# Mutating a minibinder against a halobacterial DUF6908 protein

The target was a DUF6908 domain-containing protein from Halobacteria, possibly a single domain of it.

Target sequence: MEAIKEILASLGIESIEEMTVNESYTIEVYGYEDLTIEKIGPSRVSVAHHYVQRGDLMSDPEIVFHIDNGEWRPVRYTQHPGIHQHNPAGVDVEDFVTQWCENIREQGFVDAAKEMSEGC

Starting binder: QSSSEVRKEEQKAVRKIILEKRDRAVEEGADLVERLKDEDIKKKFKRRLRRFRSVANSIDSIDFSEEVVDDLLSEIDFQGKNIREQAEKELAQ

Predicted complex (target, then binder):
């Protein structure tokens, strides 16, 4: 999750305790689906790619993390149409998360977040 | 064998309770959200509703531990209350 922490830090957020519930940030990179980071509960953050289909906002994928003392545990994994996993003790998606974090960095989402914060 | 059948029937009942609770809370939130006038705010609430509607979609494909059930019910309660309170606050403005 280092790429996501870097994005939040670029936006002035050093820990998720600084965010209010439903505070969200959408990072756009040309050629890729938008990346949205949203606080959805007191200790939970959603990270998702969204696309729009006929006016509807869709997720492909979404991972919900429970954060405890700075440790990000994936607890829900959603990929439409038929993949839904939920376990507060953790879902087994470590390899996917590792690759997704690398892709987020390589696709330019960290750099795009820095540009958003510098847009004054 | 009959104890296996009892466990399956109990799981069906639990699934039904969780899904009915979610669907009712989603419907209540959706009614409020449709009354919102600001389109940018309404879009944000519609995103929250879509995520909320997907809560417990896993219930057919996961093992039913007490911990998972408790977490899903807690999430449904939190999201339902949060959406209702925030939408009511927006409507009062």
């Amino acid at each position: 999750m280092e790429a996501i922490k870097e994005i939040l830090a670029s936006l002035g957020i050093e820990s998720i305790e600084e965010m209010t519930v439903n505070e969200s940030y959408t990072i756009e990179v040309y050629g890729y689906e938008d990346l949205t980071i949203e606080k959805i509960g007191p200790s939970r953050v959603s990270v998702a790619h969204h696309y729009v289909q006929r006016g509807d906002l869709m997720s492909d994928p979404e991972i919900v993390f429970h954060i405890d003392n700075g440790e990000w545990r994936p607890v829900r994994y959603t990929q439409h149409p038929g993949i839904h996993q939920h376990n507060p003790a953790g879902v087994d998606v470590e390899d996917f998360v590792t690759q997704w974090c690398e892709n987020i960095r390589e696709q330019g989402f960290v750099d795009a977040a820095k540009e958003m914060s510098e847009g004054c | 064998q009959s104890s296996s059948e009892v466990r399956k029937e109990e799981q069906k009942a639990v699934r039904k309770i969780i899904l009915e609770k979610r669907d009712r809370a989603v419907e209540e939130g959706a009614d409020l959200v449709e009354r919102l006038k600001d389109e940018d705010i309404k879009k944000k609430f519609k995103r929250r509703l879509r995520r909320f509607r997907s809560v417990a979609n896993s219930i057919d494909s996961i093992d039913f531990s007490e911990e998972v059930v408790d977490d899903l019910l807690s999430e449904i309660d939190f999201q339902g209350k949060n959406i209702r309170e925030q939408a009511e606050k927006e409507l009062a403005q």

Every structure, and every gain, loss or lack of change described here, was computed rather than measured.

## Helix 4 and helix 2

The first variant carried p.Asp71Asn in helix 4 of the binder. Asp71 had formed a salt bridge with target Arg44, hydrogen-bonded to target His86 and rested against target Pro88. Predicted affinity decreased sharply, so the starting design remained the baseline. Asn71 kept only the Pro88 contact. Because the two side chains are nearly the same size, the missing negative charge was the likely cause.

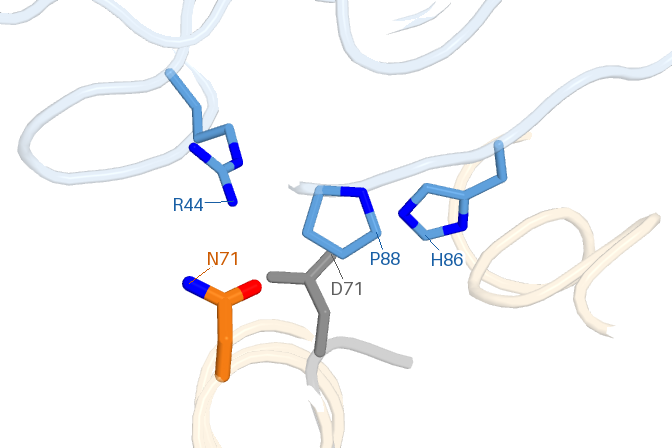
Binder p.Asp71Asn beside target Arg44, His86 and Pro88, with the old side chain gray, the new one orange and target residues blue. The close-ups each come from a single predicted structure, whose polar contacts are dashed; only those that persist from model to model count as bonds in the text.

The next variant combined p.Arg48Gln and p.Glu75Ile. Binder Arg48 had lain against target Asn22, and Glu75 had formed a salt bridge with target Arg76. The pair was predicted to diminish binding greatly and was dropped. The complex could not be modelled reliably, leaving the new contacts unknown. Losing either charge could have been responsible.

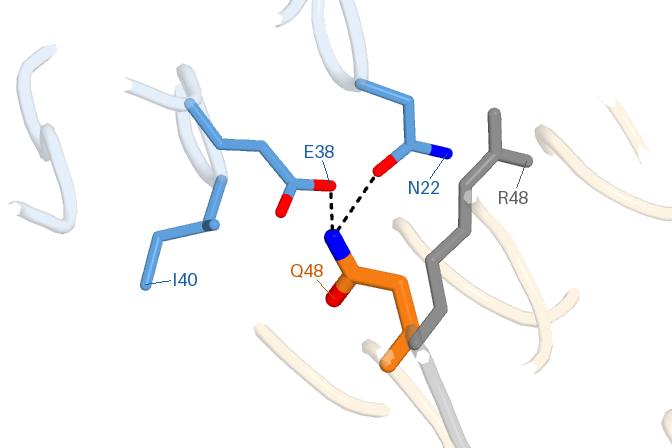
Binder p.Arg48Gln with target Asn22, Glu38 and Ile40.

In helix 2, p.Phe45Leu replaced a residue with no consistent target contact. This variant was predicted to bind worse and was not kept. Leu45 also stayed off the target, while binder Arg48 gained a salt bridge with target Glu38. These contacts did not explain the decline.

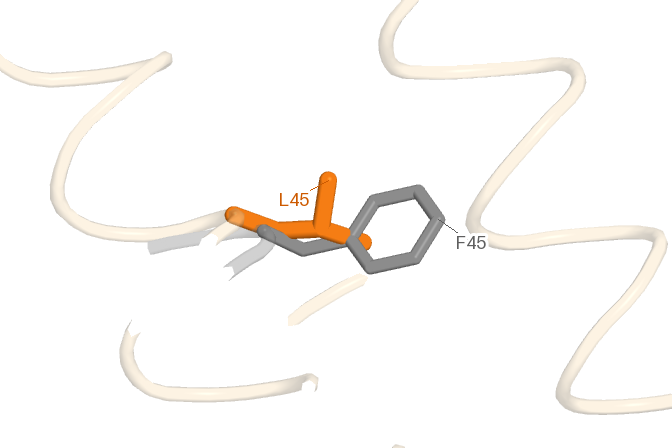
Binder p.Phe45Leu, with no target residue near enough to draw.

The mutations p.Arg48Val and p.Leu72Phe changed the binder residues touching target Asn22 and His86, respectively. Predicted binding was much weaker, and the baseline stood. Phe72 still met His86, but Val48 only grazed Asn22, and contacts with target Leu57, Pro88 and Gly41 were lost elsewhere. Valine may have been too short, or phenylalanine too bulky.

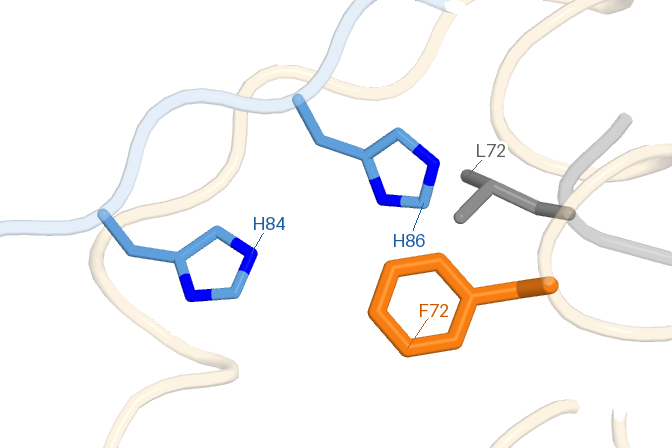
Binder p.Leu72Phe with target His84 and His86.

## Around target His84, His86 and Pro88

The mutation p.Ile62Gln altered a binder loop residue that had just brushed target His86. It was predicted to boost binding, and this variant became the baseline. Gln62 made only a faint contact with target His84, too little to account for the gain. A polar side chain may simply have suited the loop better than a hydrophobic one.

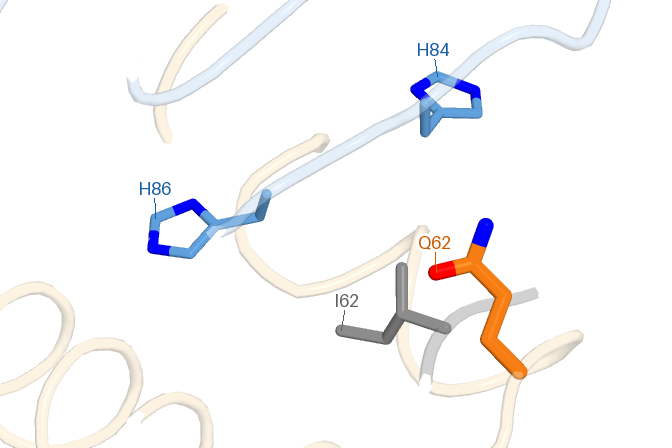
Binder p.Ile62Gln with target His84 and His86.

Next came p.Arg47Tyr with p.Val68Glu. In the new baseline, Arg47 had hydrogen-bonded to target Ser24 and formed a salt bridge with target Glu38, while Val68 had skimmed target His86, Asn87 and Pro88. The combination was expected to reduce affinity greatly and was discarded. Tyr47 made only glancing contact with target His50, as did Glu68 with His86. The loss of the arginine's polar bonds was a plausible cause, although Glu68 may have contributed.

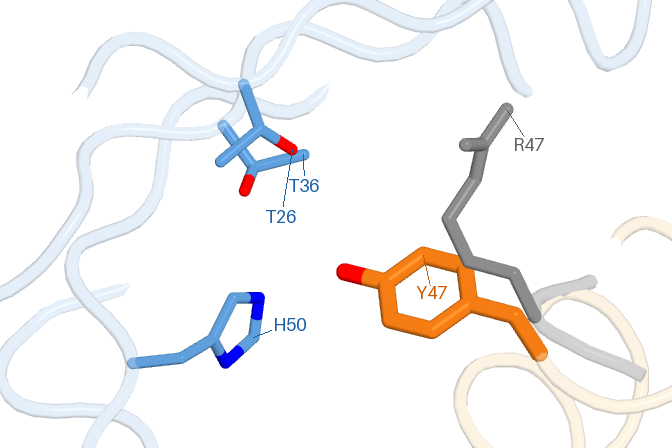
Binder p.Arg47Tyr with target Thr26, Thr36 and His50, the old binder overlaid on the new pose.

Another variant paired p.Phe45Ala, at a position off the target, with p.Glu67Leu, where the glutamate had touched target Pro88. Predicted affinity increased, and both mutations joined Gln62 in the baseline. Ala45 made no steady contact, and Leu67 lay against Pro88. Binder Arg47 gained contacts with target Thr36 and His50, and Arg48 a hydrogen bond to the backbone of target Asn22. Leucine may have better matched the nonpolar proline ring, or alanine may have let helix 2 settle differently; neither mutation was tested alone.

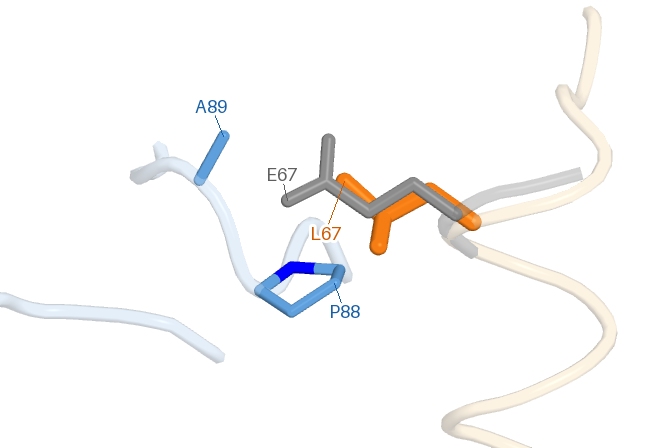
Binder p.Glu67Leu with target Pro88 and Ala89.

With p.Asp71Gln, a longer, neutral side chain replaced the aspartate that engaged target Arg44, His86 and Pro88. The variant was predicted to bind far worse and was rejected. No dependable binding arrangement emerged. Both amides had now fared badly here, suggesting that hydrogen-bonding capacity could not replace the charge opposite Arg44.

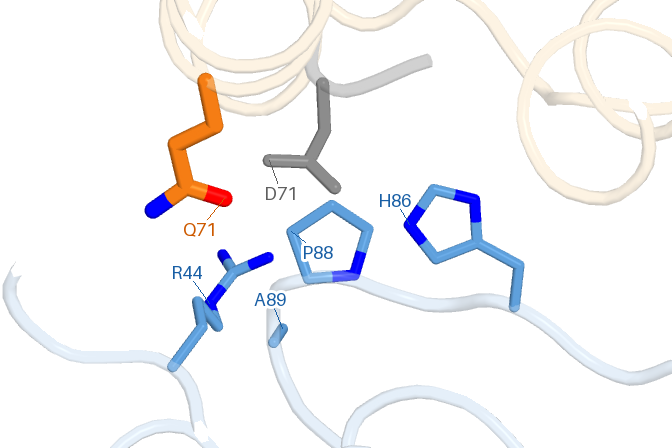
Binder p.Asp71Gln with target Arg44, His86, Pro88 and Ala89.

## The flanks of the interface

The mutation p.Arg50Trp replaced an arginine that had hydrogen-bonded to the backbone of target Leu57 and touched target Met58. Predicted binding was essentially unchanged, so the baseline was retained. Trp50 lay against target Asp56 and Leu57 without the hydrogen bond, which was apparently dispensable.

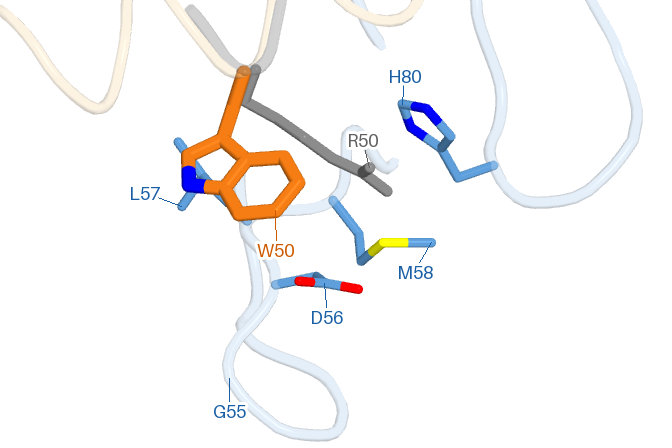
Binder p.Arg50Trp with target Gly55, Asp56, Leu57, Met58 and His80.

In helix 4, p.Phe78Tyr added a hydroxyl to the ring covering target Val21, Gly41 and Pro42. Predicted affinity held about level, and the mutation was not adopted. Tyr78 lost Val21 but still covered Gly41 and Pro42, probably preserving what mattered: a flat ring against a patch with little side-chain bulk.

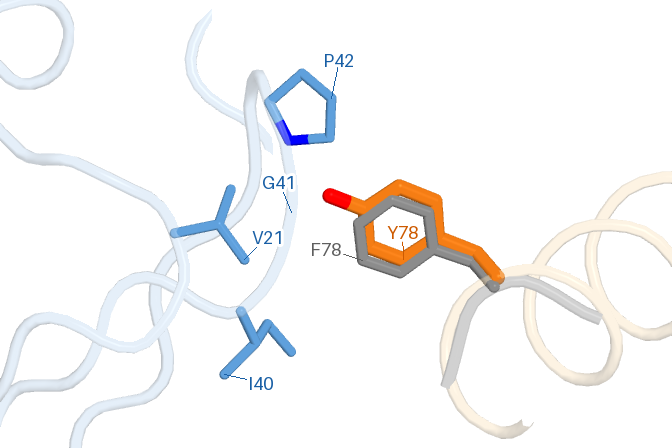
Binder p.Phe78Tyr with target Val21, Ile40, Gly41 and Pro42.

The mutations p.Arg48Thr and p.Gln86Lys both lay near target Asn22. Binder Arg48 had hydrogen-bonded to its side chain and backbone and formed a salt bridge with target Glu38, whereas Gln86 had scarcely reached it. Together they were predicted to diminish binding severely, and neither was kept. Thr48 only brushed Asn22, while binder Lys86 and Lys44 gained hydrogen bonds to it. These apparently could not make up for an arginine linking two target residues, although Lys86 may have carried its own cost.

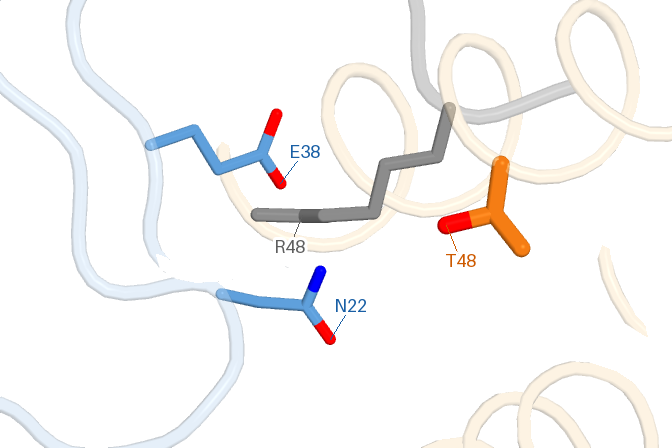
Binder p.Arg48Thr with target Asn22 and Glu38.

A further variant joined p.Arg50Gln to p.Ser54Asp. Arg50 had contacted target Leu57 and Met58, and Ser54 had lightly touched target His80 and His84. Predicted binding was about the same, and the baseline stayed. Gln50 only skimmed Leu57, while Asp54 hydrogen-bonded to His80 and leaned on His84. Either both positions were tolerant, or a gain offset a loss.

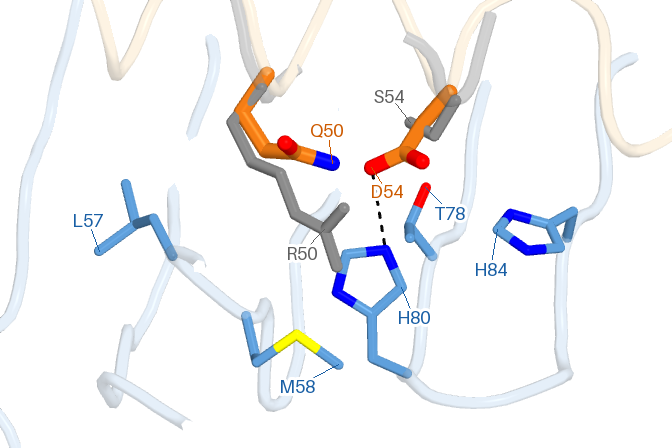
Binder p.Arg50Gln and p.Ser54Asp with target Leu57, Met58, Thr78, His80 and His84.

## The binder loop and neighbouring helices

The mutation p.Gln62Ile restored the original loop residue in place of a glutamine that now grazed target His86. It was expected to reduce affinity substantially, so Gln62 stayed. Ile62 had no steady target contact, and binder Arg47 lost its contact with target Thr36. The preference for glutamine thus held in both directions, perhaps through an effect on the loop's shape.

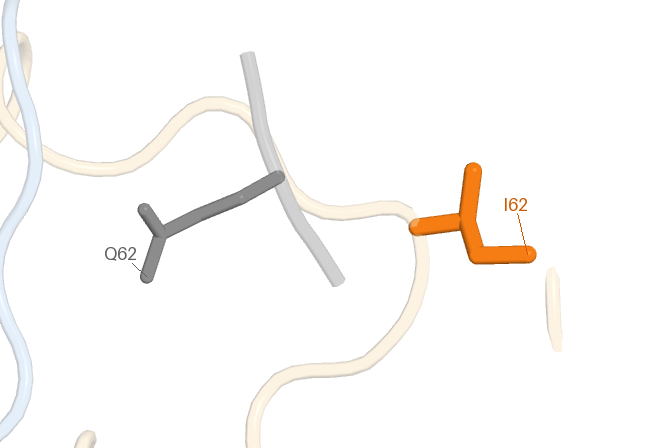
Binder p.Gln62Ile, the old binder overlaid on the new pose, with no target residue near enough to draw.

With p.Phe78Ala, the binder gave up the ring over target Val21, Gly41 and Pro42. Predicted affinity decreased steeply, and the variant was set aside. Ala78 made only marginal contact with target Ile40, and binder Arg47 lost its interactions with target Ser24, Thr36 and Glu38. The ring therefore seemed to help seat the wider interface.

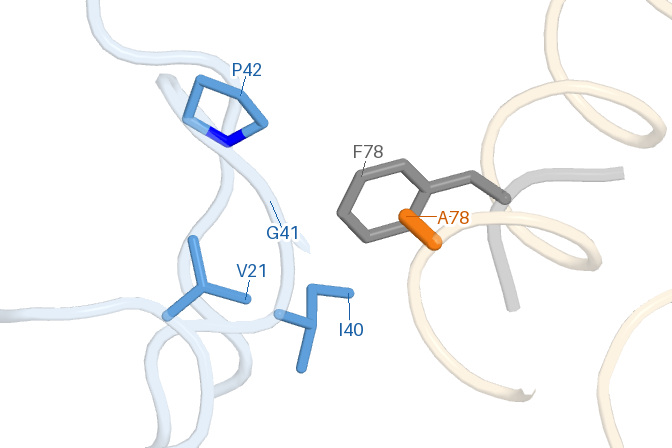
Binder p.Phe78Ala with target Val21, Ile40, Gly41 and Pro42.

The pair p.Ser54Val and p.Leu72Val changed a serine lightly touching target His80 and His84 and a leucine resting on target His86. The predicted effect on binding was neutral, leaving the baseline in place. Val54 met His84, and Val72 maintained the His86 contact, suggesting that a small hydrophobic side chain sufficed at either site.

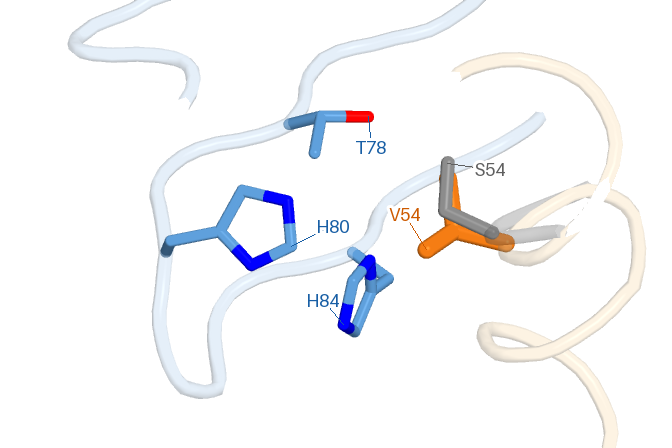
Binder p.Ser54Val with target Thr78, His80 and His84.

The mutations p.Ser61His and p.Phe78Val replaced a serine that had grazed target His84 and the ring on target Val21, Gly41 and Pro42. Predicted binding was far weaker, and both were dropped. His61 made fuller contact with His84, but Val78 hardly reached target Ile40 and Gly41. Given the alanine result, the missing ring was the likelier cause, though His61 was not tested separately.

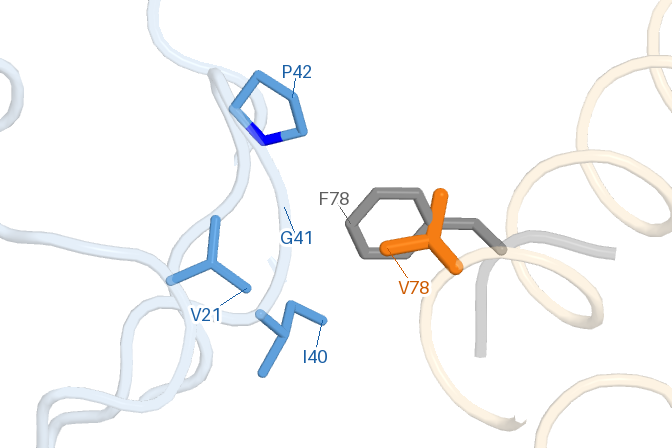
Binder p.Phe78Val with target Val21, Ile40, Gly41 and Pro42.

## What the target favored

The best design carried p.Phe45Ala, p.Ile62Gln and p.Glu67Leu. It was predicted to bind better than the starting design, with a confidently modelled interface.

Final binder: QSSSEVRKEEQKAVRKIILEKRDRAVEEGADLVERLKDEDIKKKAKRRLRRFRSVANSIDSQDFSELVVDDLLSEIDFQGKNIREQAEKELAQ

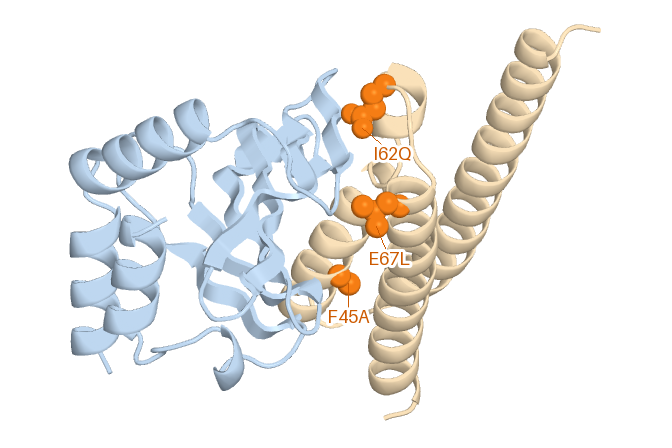
The final complex, with the target pale blue, the binder pale orange and side chains differing from the start shown as orange spheres.

The predictions favored complementary charges at two sites. On binder helix 4, Asp71 paired with target Arg44, and Glu75 with target Arg44 and Arg76. On helix 2, Arg47, Arg48 and Arg51 converged on target Glu38, with Arg51 also reaching target Glu62. The evidence was clearest for Asp71, since positions 47, 48 and 75 were changed only in double mutants and position 51 was never varied.

They also favored an aromatic ring, phenylalanine or tyrosine, at binder position 78 over target Gly41 and Pro42. Glutamine was preferred to isoleucine at binder position 62, and Ala45 with Leu67 was favorable as a pair. Binder positions 50 and 54 accepted varied side chains, and position 72 accepted leucine or valine. The changes to avoid, by these predictions, were neutralizing Asp71, shrinking residue 78 and, less certainly, replacing Arg47, Arg48 or Glu75.